The target is bacterial holo-[acyl-carrier-protein] synthase: MIEAVGVDIADVERIRKALDRWGDRFVERTFSRRESEYCRKHRDEAVRFAARFAAKEAFVKCMGSARGIPWNEIELVNDRSGKPRIELSETIRAKLQSRKVRRVHVSVSHTAHHAVAFVVFET

The starting binder is a nanobody, numbered sequentially along its chain: QVQLQESGGGLVQAGGSLRLSCAASGTLFGLVPMGWYRQAPGKERELVAGILDEDLTEYADSVKSRFTISRDNAKNTVYLQMNSLKPEDTAVYYCAAERIGKSGYPYWGQGTQVTVSS

Co-folded model of the target and the binder:
Amino acid sequence: MIEAVGVDIADVERIRKALDRWGDRFVERTFSRRESEYCRKHRDEAVRFAARFAAKEAFVKCMGSARGIPWNEIELVNDRSGKPRIELSETIRAKLQSRKVRRVHVSVSHTAHHAVAFVVFET
Amino acid sequence: QVQLQESGGGLVQAGGSLRLSCAASGTLFGLVPMGWYRQAPGKERELVAGILDEDLTEYADSVKSRFTISRDNAKNTVYLQMNSLKPEDTAVYYCAAERIGKSGYPYWGQGTQVTVSS
Repeated sequence: MIEAVGVDIADVERIRKALDRWGDRFVERTFSRRESEYCRKHRDEAVRFAARFAAKEAFVKCMGSARGIPWNEIELVNDRSGKPRIELSETIRAKLQSRKVRRVHVSVSHTAHHAVAFVVFET
Repeated sequence: QVQLQESGGGLVQAGGSLRLSCAASGTLFGLVPMGWYRQAPGKERELVAGILDEDLTEYADSVKSRFTISRDNAKNTVYLQMNSLKPEDTAVYYCAAERIGKSGYPYWGQGTQVTVSS
């Protein structure tokens, strides 16, 4: 059963401006090391960061609050087939278990200018 | 649907201090940097100080060491402590809130006048 849905659109240029303005401290607060290393392998890293940011925002919308949720503990990673999935710290996973959420689904798409992410909590 | 309300402006003599407050109402999701901008007559609006969280701050060079930005996340309030005020600090001070990754302009308050007399 669907427990929650969240969707978010991130503006790539706004992500680029945040990266330029706040630098590595913003990256370290917002993205895991695995995420940032993946994003920085690409020529336009801002598109890849925007996709991850949109996924985190969509996840937080499913939670209903950003309170007490470290952003870099919500990871967007690819499985062996290249399909995106969300990995979570034990602390965040415990919060999902208390809501009886068994699975978290994610889908991501982007252009040069926008990234969109859609997240579903399934019981 | 987010509203920003500034307070704490006024008339002060050079060398004096003021503390500006900006209270945010409404629901803010995501990572929301906040900050203070100012606009003097005939000039463009400029960044004075910005804050992402309690320990990630930035300042315009003209106000470094004199001004301190801080935020109280429980109250959704951002403060600007302004010390050693100079006549050139005279401006309308605006609070701003931005959602990272969103297009469009920041949410703006209505502004509060700060006047520093010599």

The site is mostly helical. Target A18, W22, F26 and F53 offer a nonpolar surface, with basic R21, R25 and R29 nearby, while an adjoining strand carries acidic D8 and D11. All structures and outcomes here are computed predictions, not measurements. Each design mutates the working design, meaning the best so far, and is compared with it.

## G30P and I51L

With G30P in CDR1 and I51L in CDR2, is the binder predicted to become less sticky? Yes, less sticky. Position 30 trades a graze of target E57 and W71 for one of A66, and position 51 still only brushes W22. Binder F29 leaves target G64, and binder D55 loses its salt bridge to R29. Proline may constrain the loop unfavorably, but neither mutation is tested alone.

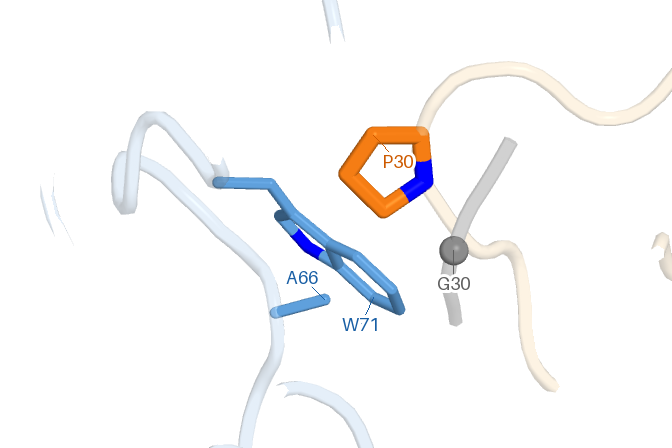
G30P near target A66 and W71, with the old binder laid onto the new pose (old side chain gray, new orange, target blue). Here and below, any dashes link polar atoms that lie close in one sampled model; the description keeps to bonds found in a majority of the models.

## I100V and G104D

Do I100V and G104D, both in CDR3, help or hurt predicted binding? They are neutral. The shorter valine gives up target A18 but keeps F26 and F53. Binder G104 only skims target R14, and aspartate finds no lasting partner. The starting design stays.

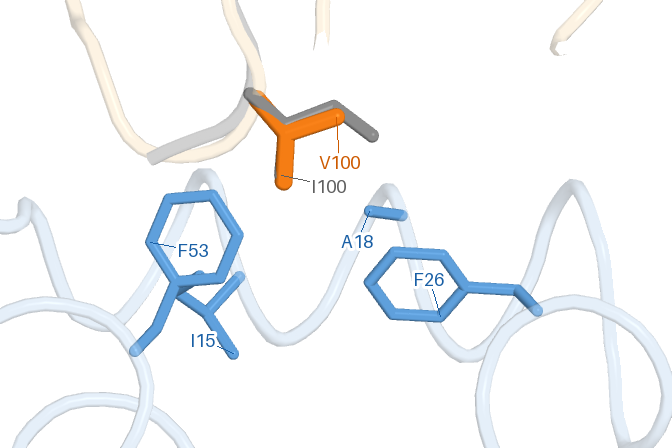
I100V with target I15, A18, F26 and F53.

## P33E and E58D

With P33E in CDR1 and E58D in CDR2, is affinity expected to rise or fall? It rises greatly. Where proline hardly reaches target W22, glutamate hydrogen-bonds to it and forms a salt bridge with R21. Binder D58 keeps its predecessor's R21 bridge and W22 packing. Elsewhere, binder K102 gains a bridge to target E57, while binder F29 leaves G64. The new bonds from E33 are a plausible cause, though the mutations arrive together. Both enter the working design.

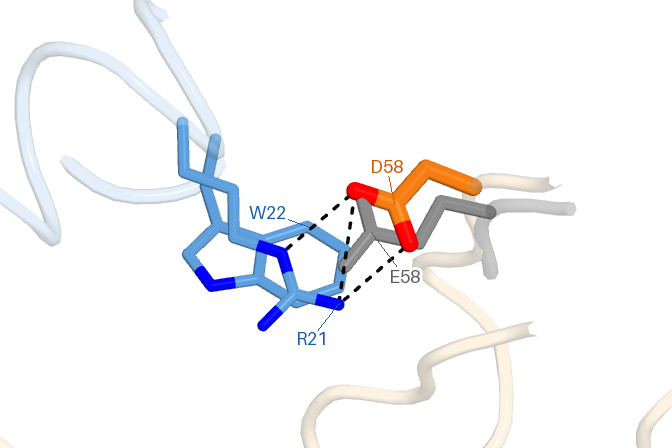
E58D with target R21 and W22.

## D55E

Is D55E in CDR2 a gain or a loss for modelled binding? Seemingly a wash. The longer acid preserves the salt bridge to target R29 and now packs against it, as does binder L56. The extra contact brings no clear benefit, so D55 stays.

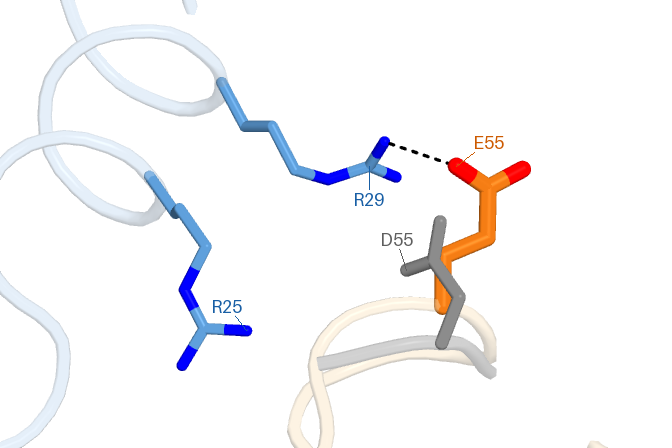
D55E with target R25 and R29.

## G104E

Does predicted binding drop with G104E in CDR3? No, it holds steady. Both residues hydrogen-bond to target R14 through their backbone, which needs no particular side chain. Binder S103 gains packing on target D11, while binder R99 loses its bridge to E57. G104 is retained.

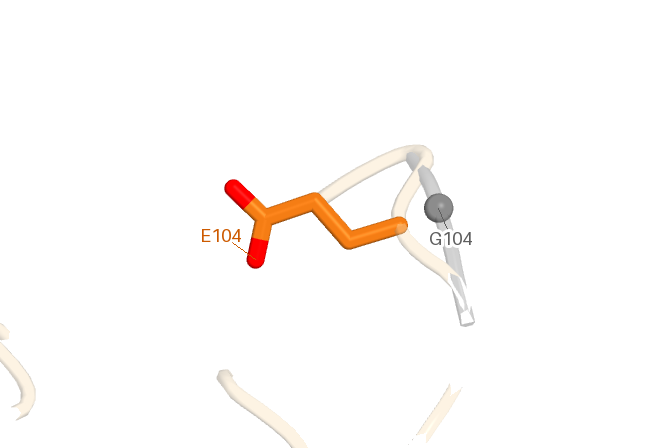
G104E, with no target residue close enough to be drawn.

## D55N

Does D55N make the binder less sticky in the model? No, equally sticky. Neutral asparagine gives up the salt bridge to target R29, but a backbone hydrogen bond to R25 appears, and binder D53 packs on R29. The charge at 55 thus seems dispensable. The working design is unchanged.

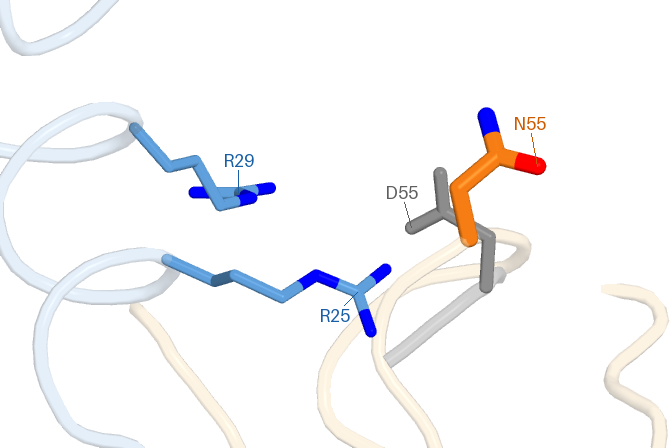
D55N with target R25 and R29.

## D58E and K102P

How do D58E in CDR2 and K102P in CDR3 rate for predicted binding? They hurt. Glutamate at 58 still bridges to target R21 and lies against W22. Proline, however, loses lysine's salt bridges to target D8 and E57 and its hydrogen bond to the I9 backbone, making only glancing contact. That loss is the likelier cause, and neither mutation is kept.

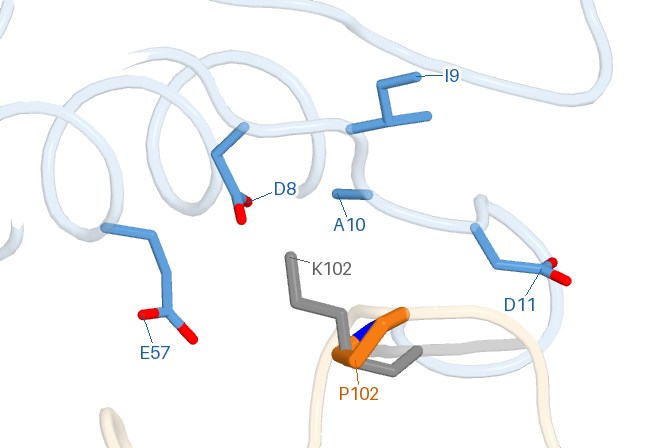
K102P with target D8, I9, A10, D11 and E57.

## L56I and I100V

Does combining L56I in CDR2 with I100V gain or lose computed affinity? It gains. Isoleucine at 56 keeps target W22 and R25 while exchanging F26 for R29, and valine at 100 again gives up A18. Binder T57 adds a backbone hydrogen bond to target R25, and binder E33 packs on W22. The branched isoleucine may seat CDR2 better along this helix. Both mutations are carried forward.

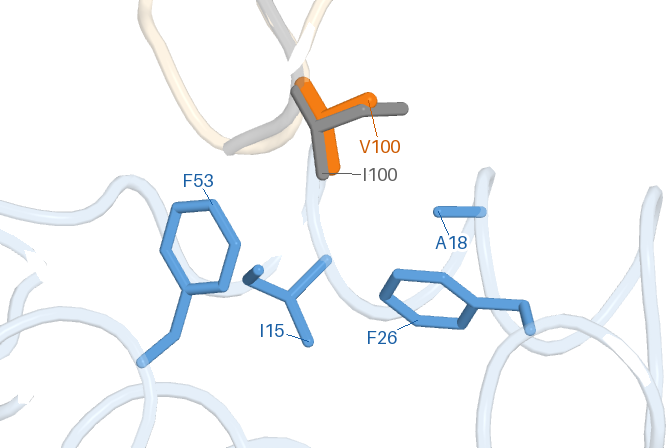
I100V with target I15, A18, F26 and F53.

## S103P

Would you expect a gain or a loss in binding from S103P in CDR3? Seemingly neither. Serine's hydrogen bond to target D11 disappears, and proline only skirts D11 and R14. Binder E98 gains a salt bridge to target K17, which may compensate. S103 stays.

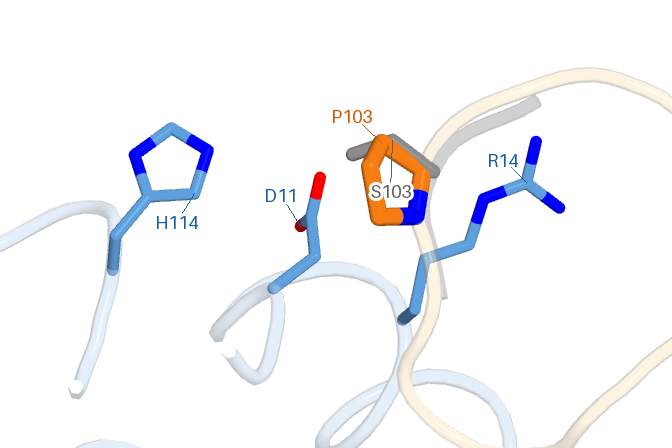
S103P with target D11, R14 and H114.

## E33V and T57I

Does modelled binding drop with E33V in CDR1 and T57I in CDR2? Yes, it drops. Valine still packs on target W22, but cannot hydrogen-bond to it or pair with R21. Position 57 keeps its backbone bond to target R25. This points to the polar contacts of E33, without isolating them. Both mutations are discarded.

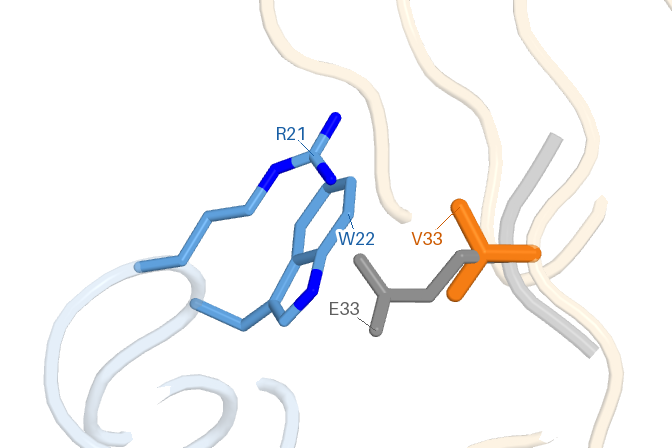
E33V with target R21 and W22.

## D53Y

With D53Y in CDR2, is the binder predicted to be less sticky? No, it becomes stickier. Aspartate's salt bridge to target R29 gives way to a tyrosine that packs on R29 and W71 and hydrogen-bonds to T30. A large ring with a polar tip seems to suit this mixed surface better than a small acid. Binder E98 also pairs with target K17, while binder E33 loses its W22 packing. Y53 joins the working design.

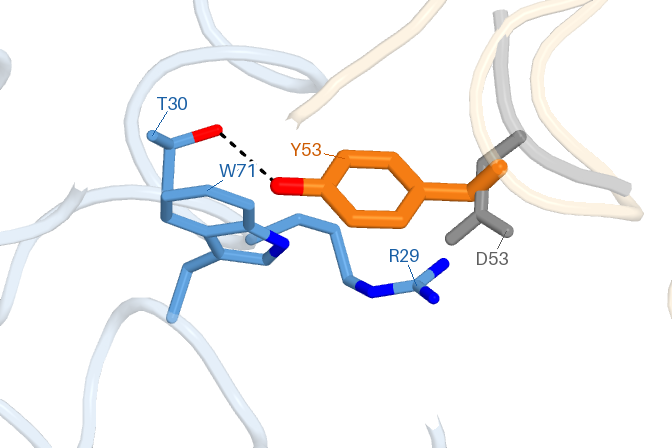
D53Y with target R29, T30 and W71.

## S103I

Does S103I help or hurt predicted binding? It is neutral. Isoleucine replaces the hydrogen bond to target D11 with packing, and binder F29 slips off target V60. As with proline, the serine hydroxyl seems unnecessary, but nothing is gained and S103 remains.

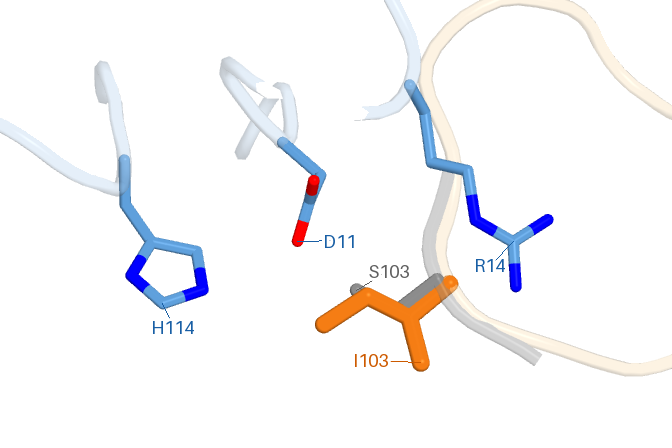
S103I with target D11, R14 and H114.

## D58K and G101V

With D58K in CDR2 and G101V in CDR3, is affinity expected to rise or fall? It falls sharply. Lysine keeps the target W22 contact and hydrogen-bonds to the R21 backbone, but puts a positive charge where an acid paired with that arginine. Valine retains the backbone bond to target D11 and adds packing on A10, I15 and F53.

Binder L31 also loses its backbone bond to target E57, binder E98 loses K17, and binder K102 replaces R99 near the like-charged target K61. Charge reversal and crowding by valine could each contribute. Neither mutation is kept.

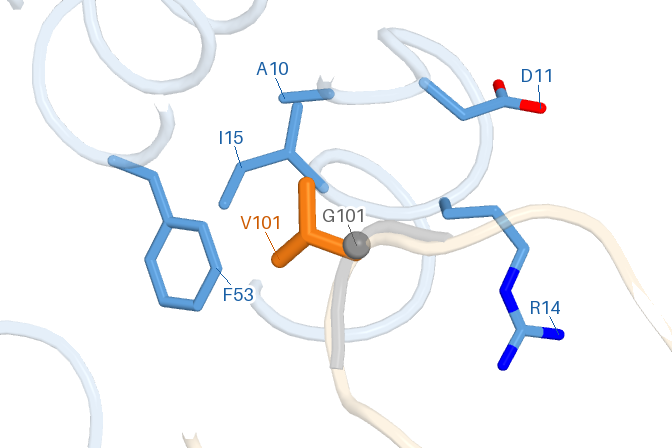
G101V with target A10, D11, R14, I15 and F53.

## V100I

Is V100I a gain or a loss in the model? Seemingly a wash. Isoleucine regains target A18 and keeps F26 and F53. Since either side chain serves, L56I probably drove the earlier joint gain. V100 stays.

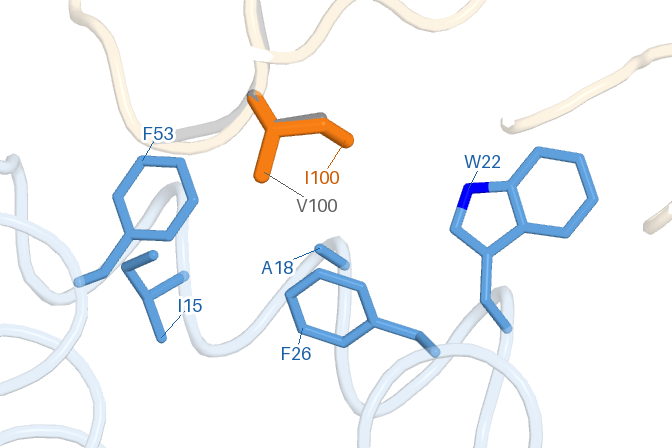
V100I with target I15, A18, W22, F26 and F53.

## D58N

Does predicted binding drop with D58N? Yes, it drops. Asparagine is close to aspartate in size and still packs on target W22, but the R21 salt bridge is gone, as is the bridge from binder E98 to K17. New packing by binder F29 and E33 does not make up for it. Negative charge appears to matter at 58, so aspartate stays.

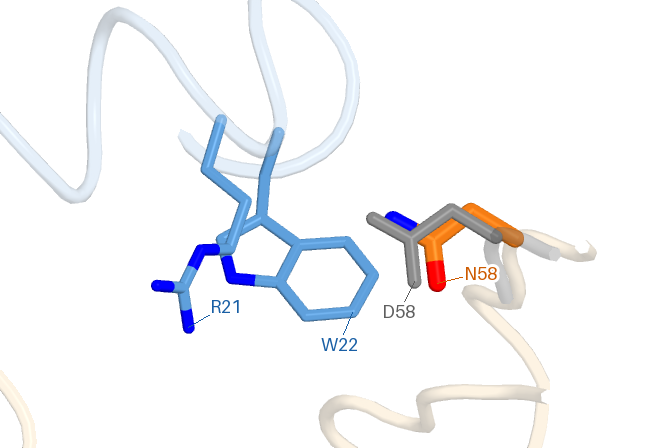
D58N with target R21 and W22.

## F29L and Y53S

Do F29L in CDR1 and Y53S in CDR2 leave the modelled binder less sticky? Yes, they do. Phenylalanine rests on target V60 and K61, whereas leucine makes no stable contact. Serine hydrogen-bonds to target R29 but loses T30 and W71, and binder R99 loses its bridge to E57. Removing either ring could explain the result, and both rings are retained.

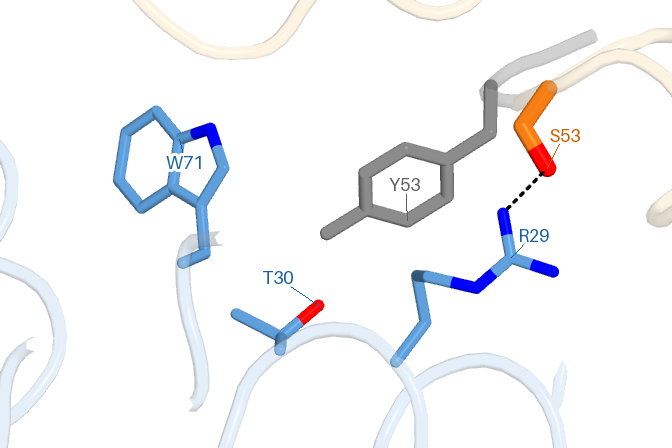
Y53S with target R29, T30 and W71.

## Y53D and S103A

How do Y53D and S103A rate for predicted binding? They hurt. Aspartate restores the salt bridge to target R29 at the cost of tyrosine's packing and its T30 bond. Alanine packs on target D11 in place of a hydrogen bond. Position 103 tolerates the other substitutions tried, so losing tyrosine is the probable cause. The working design stands.

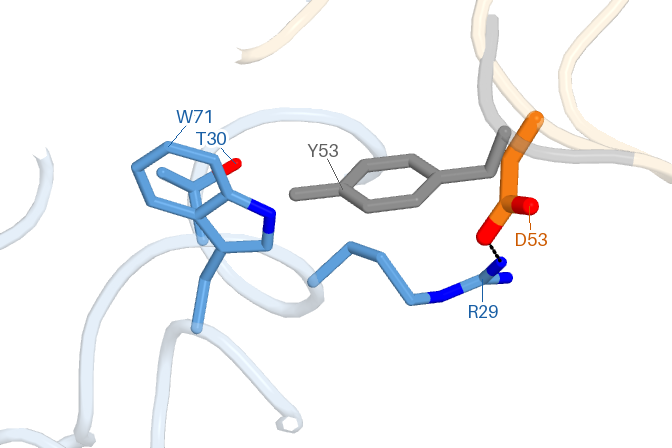
Y53D with target R29, T30 and W71.

## What this target wants

The best design carries P33E, D53Y, L56I, E58D and I100V, and is predicted to bind far better than the start: QVQLQESGGGLVQAGGSLRLSCAASGTLFGLVEMGWYRQAPGKERELVAGILYEDITDYADSVKSRFTISRDNAKNTVYLQMNSLKPEDTAVYYCAAERVGKSGYPYWGQGTQVTVSS

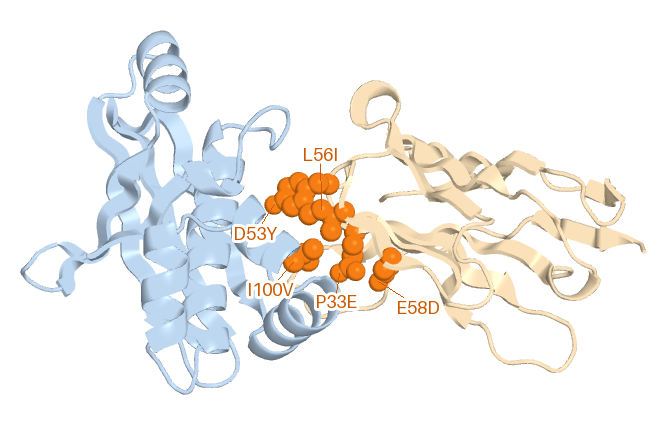
The whole final complex, with the target pale blue, the binder pale orange and side chains that differ from the start as orange spheres.

The predictions favor acids at binder 33 and 58, facing target R21 and W22, with the clearest evidence at 58. They favor tyrosine at binder 53, reaching target R29, T30 and W71, and probably isoleucine at 56, along W22, R25 and R29.

Binder L31, L52 and either valine or isoleucine at 100 cover the aromatic surface around target F26, while binder F29 rests on V60 and K61. Binder G101 pairs with the backbone of target D11, and binder K102 meets acidic D8 and E57. Binder positions 55, 103 and 104 tolerate the changes tried without improving.

The predictions argue against removing or reversing the charge at binder 58, or shrinking Y53. More tentatively, since these occur only alongside other mutations, they disfavor proline at 30 or 102, valine at 33 or 101, and leucine at 29.